The target here is a double-stranded DNA-binding domain protein from Candidatus Micrarchaeota, a group of archaea. The sequence below may be just one domain of it. The binder is a nanobody (VHH), and residues in both chains are numbered straight along the sequences as shown, not by an antibody numbering scheme.

Target: MSEEEELEQIKKKKLEAKKANEQLKATLRVALEEGAYNRIMNVAVANEELYLTAAKNVLVYYKRTGRKMNEVDLLSLLRAIKEQTETKTTITFHKK

Starting nanobody: DVQLVESGGGLVQAGGSLGLSCAASGTHIGGNDMGWYRQAPGKQREMVATSLSDGSLKYADSAKGRFTISRDNAKNTVYLQMNSLKPEDTAVYYCNYRRLFSPTVSKDYWGQGTQVTVSS

Predicted complex (target, then binder):
């Protein structure tokens, strides 16, 4: 593969990632009430890993229940994710 | 935020009946698991009955045929009807709410408990 072909593949992958991110935001707007949507967009700026994990949970919850999360629901989800991550880290340290 | 308040506990004679209720606030219980657990002195907390998110019900062997769990999602409340009570049913009964965000992310909430005492 030539250097020019490699560059074109990188550009295509970046475009695809941008489209996927835009589609995720649009889907989240359907699955969240306005306050929750604004909250998770702030998370996206501050912590990409937390954002992506929360987003997956929001979409699974919406598909399963048919209910949009409000801001209180989203905060509960974010706390649950953090608690699971912190517990997992603590257990790992104690094994040594 | 999420609060669970049990009521309906008390003293009852063996063979009698008692109805427990658990009102949830700060959440909507629909699409999530609700249950009743109990803990007798010196024993571990054990499941009594669970109303699962898919509508199915589970009972401990000790409760089958005597206890009935039900829920009213509109009132945000879960119930436990206990019939043919025995002294062995004496325990603190706890309401459990398991909020299911996904198959891998959930959070359990517990009430303060209500005492059930069955005398002979």
């Amino acid at each position: 593969m030539s250097e020019e072909e490699e560059l074109e593949q990188i550009k295509k992958k970046k475009l695809e990632a941008k489209k996927a991110n835009e589609q995720l935001k649009a889907t989240l707007r359907v699955a969240l009430e306005e306050g929750a949507y604004n909250r998770i967009m702030n998370v996206a700026v501050a912590n990409e890993e937390l954002y992506l994990t929360a987003a997956k949970n929001v979409l699974v919850y919406y598909k399963r229940t048919g209910r949009k999360m409000n801001e209180v629901d989203l905060l509960s989800l974010l706390r649950a994710i953090k608690e699971q991550t912190e517990t997992k880290t603590t257990i790992t340290f104690h094994k040594k | 935020d999420v609060q669970l308040v049990e009521s309906g506990g008390g003293l009852v004679q063996a063979g009698g009946s008692l109805g427990l209720s658990c009102a949830a606030s700060g959440t909507h219980i629909g699409g999530n698991d609700m249950g009743w657990y109990r803990q007798a002195p010196g024993k571990q907390r054990e499941m009594v009955a669970t109303s699962l998110s898919d509508g199915s019900l589970k009972y401990a062997d000790s409760a089958k045929g005597r206890f009935t769990i039900s829920r009213d999602n509109a009132k945000n409340t879960v119930y436990l009807q206990m019939n043919s009570l025995k002294p062995e049913d004496t325990a603190v009964y706890y309401c459990n709410y398991r909020r299911l965000f996904s198959p891998t992310v959930s959070k359990d909430y517990w009430g303060q408990g209500t005492q059930v005492t069955v005398s002979s």

The modelled site is mostly helical. N57, V60, Y61, R64, V72, D73, S76, L77, A80, I81 and Q84 sit in helices, while R67, M69 and N70 sit in loops. That gives a greasy patch (M69, L77 and A80 among others) with an acid, D73, beside it, basic R64 and R67 nearby, and polar N57, S76 and Q84 around it. The starting nanobody faced this with CDR1 and CDR3.

Every structure and every outcome below is a computer prediction, and nothing has been tested at the bench. Each variant was compared with the best design so far, which I'll call the template.

### L100Y and Y109T

Both mutations were in CDR3. The backbone of the binder's L100 H-bonded to the target's R64, and the binder's Y109 only grazed S76. With L100Y and Y109T in place, binding to the target was predicted to be weaker than for the template, which stayed as it was. The model couldn't settle on a trustworthy placement for either new residue, so there are no contacts to explain the drop, and the two mutations can't be separated.

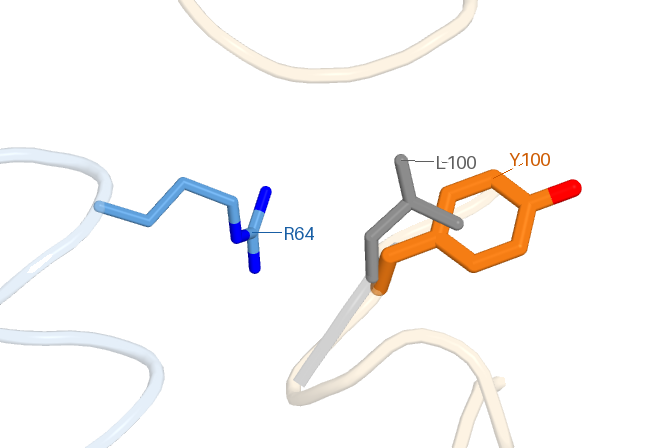
L100Y close-up, with the old side chain in gray, the new one in orange and the target's R64 in blue. In every panel, a dashed line is a polar contact in that particular model; the discussion ignores those that don't recur across predictions.

### R99I and F101L

Next, two more CDR3 positions. The binder's R99 packed against the target's D73 and formed a salt bridge with it, while F101 sat on M69, S76, L77 and A80. So here's the deal with the R99I and F101L variant: it was predicted to bind the target worse, and the template was kept. Again the new residues had no reliable placement. A plausible reason is that leucine, smaller than phenylalanine and without a ring, covered the greasy patch less well.

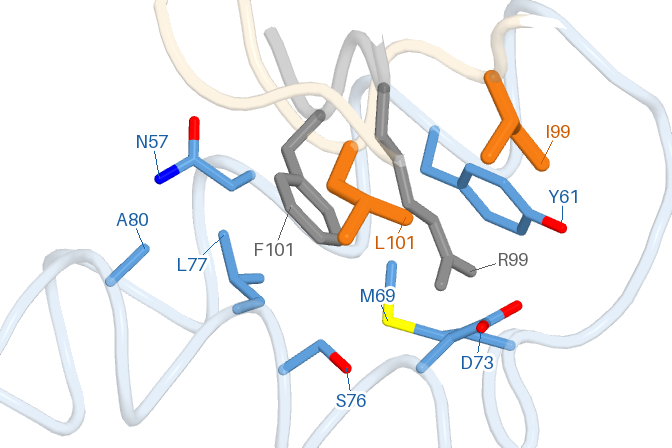
R99I and F101L beside the target's N57, Y61, M69, D73, S76, L77 and A80.

### L100K and F101D

This variant put charges at two neighbouring CDR3 positions. L100 offered its backbone H-bond to the target's R64, and F101 covered the patch of M69, S76, L77 and A80. As far as binding the target goes, L100K with F101D was predicted to be detrimental, so the template didn't change. The pose was too uncertain to read contacts from. The likely problem was chemical mismatch: an acid facing a greasy patch close to D73, and a lysine close to R64.

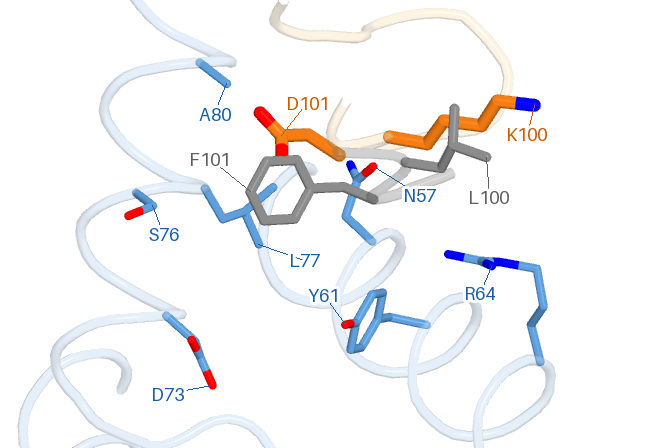
L100K and F101D, laid onto the earlier design's pose, near the target's N57, Y61, R64, D73, S76, L77 and A80.

### R99K and L100W

Here the binder's R99, with its packing and salt bridge to the target's D73, became lysine, and L100, whose backbone H-bonded to R64, became tryptophan. R99K plus L100W had essentially no effect on predicted binding, and the template was retained. K99 kept the salt bridge to D73 and packed on Y61, and the backbone of W100 still H-bonded to R64. F101 lost its packing on A80. The even result probably reflects how much was preserved, since lysine carries the same charge as arginine.

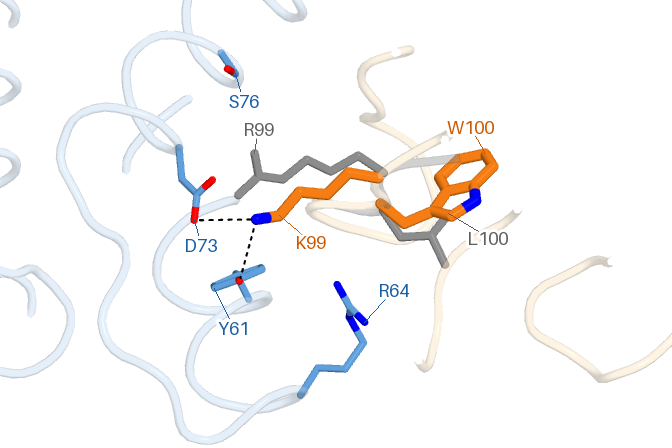
R99K and L100W with the target's Y61, R64, D73 and S76.

### F101W and V105Y

Both changes made a CDR3 side chain bigger. F101 packed on the target's M69, S76, L77 and A80, and V105 packed on N57 and A80. Binding to the target after F101W and V105Y: reduced, by a tentative prediction, so the template carried on unchanged. Neither new side chain could be placed with confidence. Crowding is a reasonable guess, because both replacements are bulkier than what they replaced, but the model doesn't show which one caused trouble.

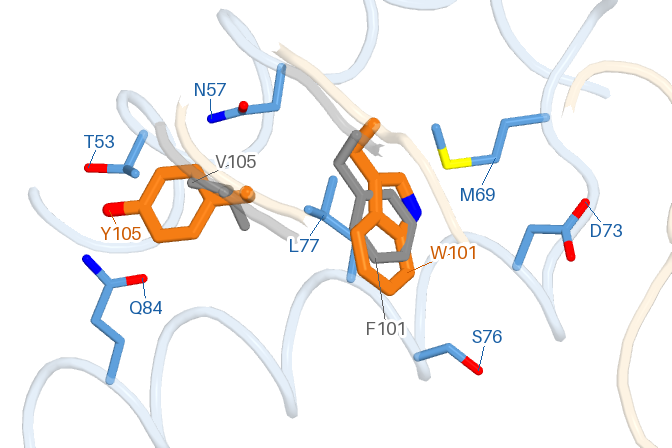
F101W and V105Y around the target's T53, N57, M69, D73, S76, L77 and Q84.

### S102G and P103R

The binder's S102 H-bonded to the target's N57 and packed on V60. Its CDR3 neighbour P103 made only slight contact with V60. With S102G and P103R in place, the model expected weaker binding to the target than for the template, which was kept. No dependable pose came out. One likely factor is that glycine has no side chain to replace serine's contacts, though P103R may have contributed too.

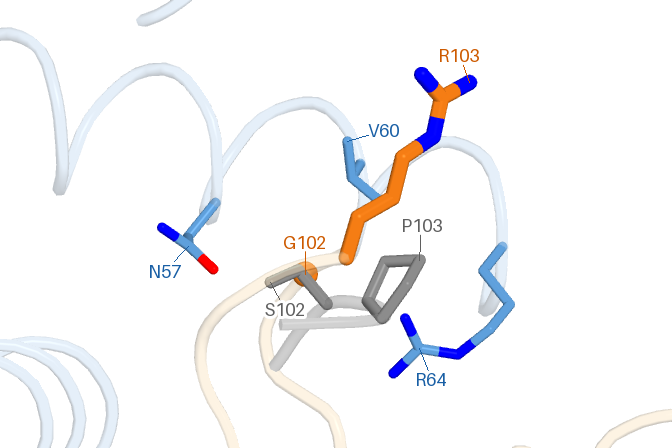
S102G and P103R with the target's N57, V60 and R64.

### R99L and F101Y

This pair returned to the two CDR3 residues over D73 and the greasy patch. R99 had its salt bridge and packing with D73, and F101 packed on M69, S76, L77 and A80. So here's the deal with the R99L and F101Y variant: it was predicted to bind the target far better, and it became the new template.

L99 packed on the target's Y61 and D73. Y101 packed on M69, D73 and L77, its side chain H-bonded to the backbone of D73 and L77, and its own backbone H-bonded to the backbone of Y61. In CDR1, T27 gained an H-bond to D73. Probably it helped to have a greasy side chain next to Y61 while keeping a ring on the patch, but the two mutations weren't tested apart.

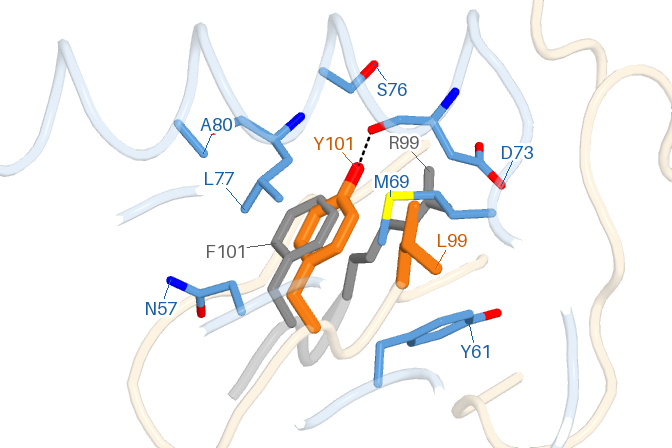
R99L and F101Y beside the target's N57, Y61, M69, D73, S76, L77 and A80.

### T27S and L100I

Now one mutation in CDR1 and one in CDR3. The binder's T27 H-bonded to the target's D73, and the backbone of L100 H-bonded to R64. As far as binding the target goes, T27S with L100I was predicted to be highly beneficial, and the pair was carried forward into the template. S27 kept the H-bond to D73. I100 kept its backbone H-bond to R64 and now packed on that residue as well, while N32 lost an H-bond to Y61. The extra packing may have helped, but these small contact changes don't fully explain such a large gain.

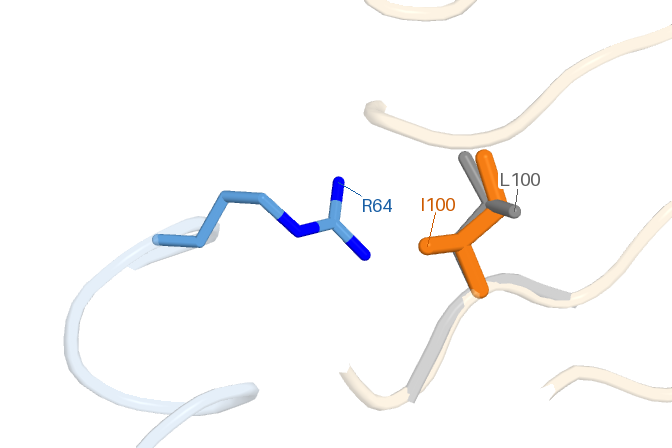
L100I beside the target's R64.

### Y101F and S102T

Y101 packed on the target's M69, D73 and L77, with side-chain H-bonds to the backbone of D73 and L77. S102 H-bonded to N57 and packed on V60. Y101F plus S102T had no real effect on predicted binding, so the template stayed put. F101 lost those H-bonds but kept the packing and added S76. T102 kept serine's contacts and also packed on N57, and H28 gained an H-bond to R67. The ring probably mattered more than the tyrosine hydroxyl, unless the gains elsewhere masked its loss.

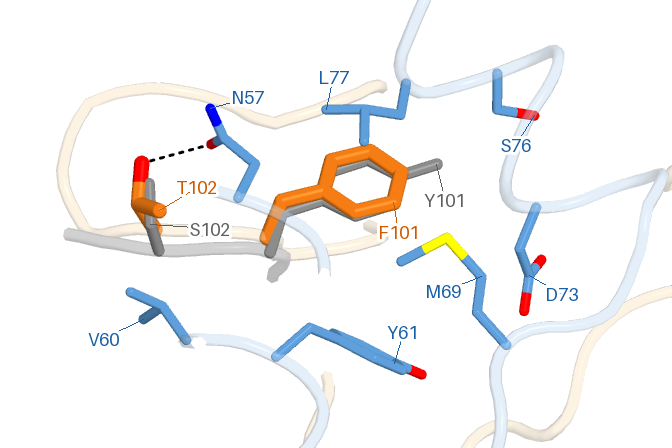
Y101F and S102T with the target's N57, V60, Y61, M69, D73, S76 and L77.

### L99M and Y101K

L99 packed on the target's Y61 and D73. Y101 had its packing on M69, D73 and L77 plus H-bonds to the backbone of D73 and L77. Binding to the target after L99M and Y101K: much reduced, by a tentative prediction, and the template was unchanged. The new side chains had no credible placement. Swapping an aromatic ring for a charged, flexible lysine over a greasy patch is the likeliest problem, although L99M can't be cleared.

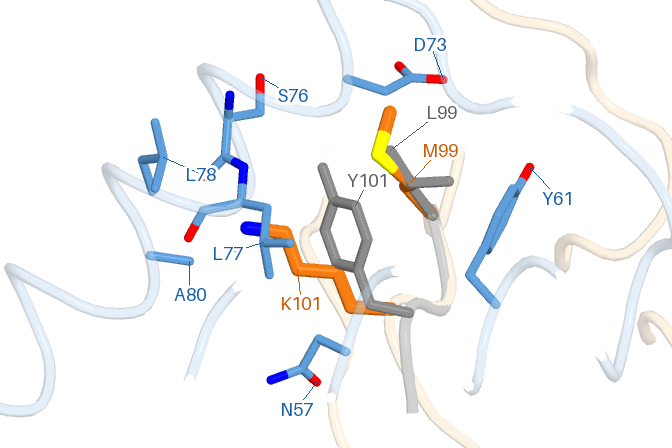
L99M and Y101K, laid onto the earlier design's pose, near the target's N57, Y61, D73, S76, L77, L78 and A80.

### V105I and K107V

Both mutations were toward the end of CDR3. In the template, the binder's V105 packed on the target's N57, and K107 had no lasting contact. With V105I and K107V in place, binding to the target was predicted to be stronger than for the template, so this variant took over that role. I105 packed on L77 as well as N57, while V107 only brushed S76 and A80. Isoleucine's slightly larger greasy side chain probably helped, but K107V could have contributed.

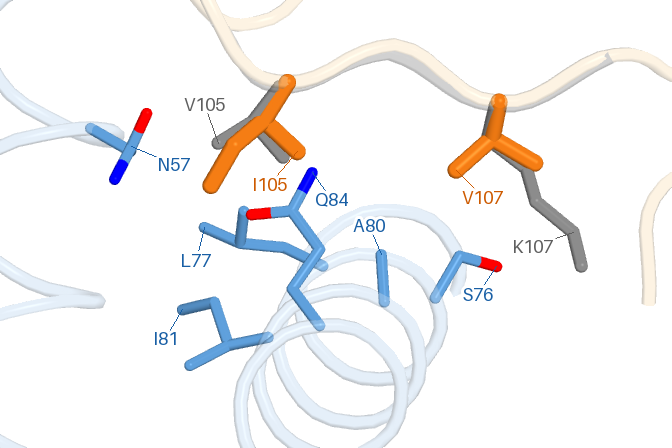
V105I and K107V with the target's N57, S76, L77, A80, I81 and Q84.

### S27N and H28Q

Two neighbours in CDR1. S27 H-bonded to the target's D73, and H28 packed on R67. So here's the deal with the S27N and H28Q variant: it was predicted to bind the target far worse, and the template was kept. N27 still H-bonded to D73, but Q28 had no stable contact. The G26 backbone H-bond to N70 and the packing of L99 on Y61 disappeared too. Losing the aromatic histidine beside R67 is a likely part of the story, since the D73 contact survived.

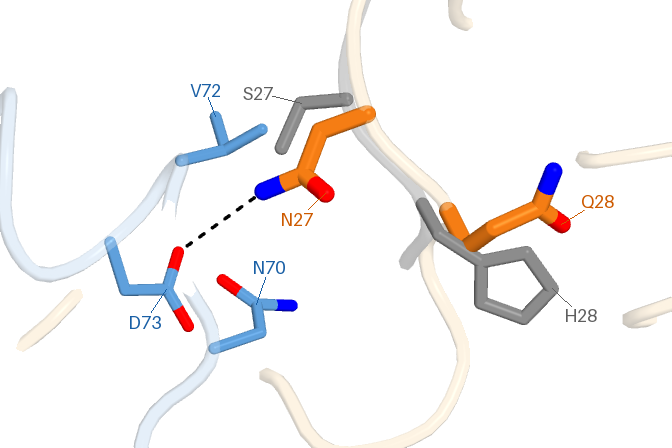
S27N and H28Q, with the old binder laid onto the new pose, near the target's N70, V72 and D73.

### L99V and S102Q

L99 packed on the target's Y61 and D73, and S102 H-bonded to N57 and packed on V60. As far as binding the target goes, L99V with S102Q was predicted to be strongly detrimental, and it wasn't carried forward. The whole pose shifted. V99 touched only Y61, and Q102 H-bonded to N57 through its backbone. N32 gained an H-bond to R64, and Y101 packed on N57 and Y61 but no longer on D73. G30's backbone H-bond to R67 and I100's packing on R64 were lost. Size may be the cause, with valine smaller than leucine and glutamine larger than serine.

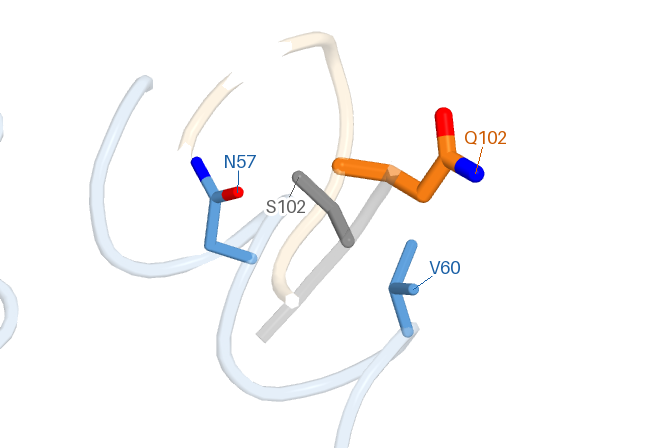
S102Q beside the target's N57 and V60.

### S53A and Y101R

S53, in CDR2, made marginal contact with the target's R64. Y101 held its place on M69, D73 and L77, with H-bonds to the backbone of D73 and L77. S53A plus Y101R was predicted to weaken binding, and the template stayed the same. A53 packed on R64, but R101 found no stable partner. N32 and the backbone of L99 gained H-bonds to R64, and I100 packed on N57. In exchange, I100 lost both its contacts with R64, and S102 lost its H-bond to N57. A charged arginine was probably a poor stand-in for the ring.

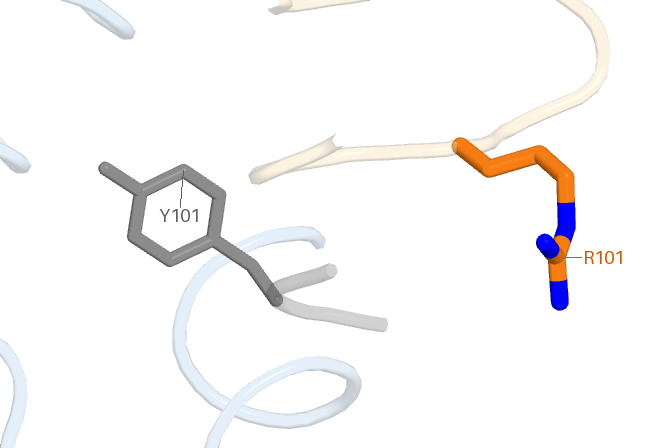
Y101R, with the old binder laid onto the new pose and no target residue close enough to be drawn.

### G30T and Y109L

The backbone of G30, in CDR1, H-bonded to the target's R67. Y109, late in CDR3, now H-bonded to S76. Binding to the target after G30T and Y109L: reduced, by a tentative prediction, so the template remained. T30 packed on R67 in place of the backbone H-bond, L109 had no steady contact, and L99 came off Y61. Leucine's side chain can't H-bond, which would account for the lost S76 contact, but G30T may share the blame.

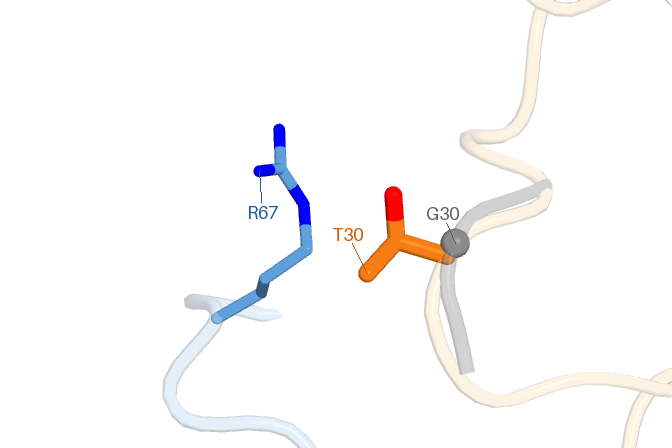
G30T beside the target's R67.

### G30L and Y109Q

The same two positions again, with G30's backbone H-bond to the target's R67 and Y109's H-bond to S76 at stake. With G30L and Y109Q in place, the model expected much weaker binding to the target than for the template, which was kept. L30 packed on R67, but Q109 made no lasting contact, and T104 lost its backbone H-bond to Q84. A new salt bridge between the binder's D1 and R79 didn't make up for it. A greasy leucine next to a charged arginine was probably a poor trade for an H-bond.

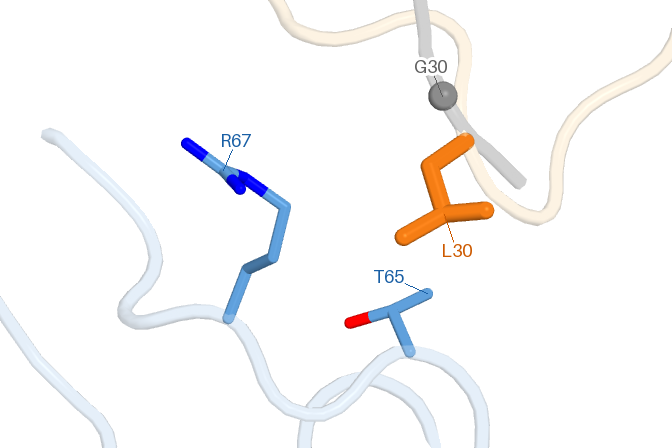
G30L with the target's T65 and R67.

### H28V and N32S

Both mutations were in CDR1. H28 packed on the target's R67, and N32 lightly touched Y61 and R64. So here's the deal with the H28V and N32S variant: it was predicted to bind the target far worse, and the template was left alone. Neither V28 nor S32 made a steady contact. G30's backbone H-bond to R67 and L99's packing on Y61 were lost as well. Valine lacks histidine's aromatic, polar ring, which probably hurt at R67, though N32S came along with it.

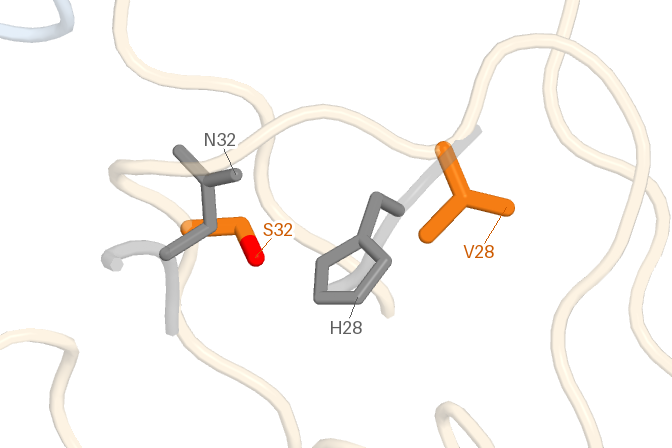
H28V and N32S, with the old binder laid onto the new pose and no target residue close enough to be drawn.

### The overall best

The best design was the template set by V105I and K107V. It differed from the start by T27S, R99L, L100I, F101Y, V105I and K107V, and it was predicted to bind far better than the starting nanobody, with a confident modelled interface.

Final nanobody: DVQLVESGGGLVQAGGSLGLSCAASGSHIGGNDMGWYRQAPGKQREMVATSLSDGSLKYADSAKGRFTISRDNAKNTVYLQMNSLKPEDTAVYYCNYRLIYSPTISVDYWGQGTQVTVSS

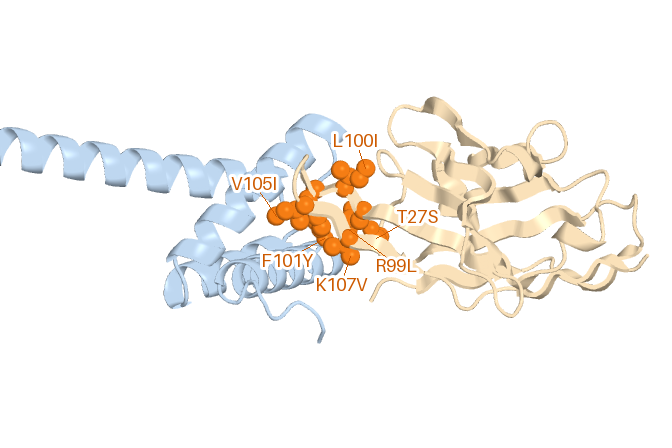
The whole final complex, with the target in pale blue, the binder in pale orange and the side chains that differ from the start as orange spheres.

### What this target wants from a binder

The predictions favored a CDR3 that laid an aromatic ring on the patch around M69, D73 and L77. At 101, tyrosine and phenylalanine came out about even. Leucine, tryptophan and the charged residues all sat in weaker variants, so charge there looks like something to avoid.

Leucine at 99, next to Y61 and D73, was part of the best design. Isoleucine, methionine and valine did worse, but always alongside another mutation. At 100, isoleucine looked good against R64. Position 102 favored a small hydroxyl residue, serine or threonine, near N57 and V60, and 105 favored a mid-sized greasy one, with isoleucine ahead of valine. Y109 was worth keeping for S76, as every variant that replaced it was predicted to be weaker.

In CDR1, the predictions favored serine at 27 for D73, histidine at 28 for R67, and glycine at 30, where the backbone reached R67. Since nearly every variant paired two mutations, treat these as good starting guesses and test them one at a time.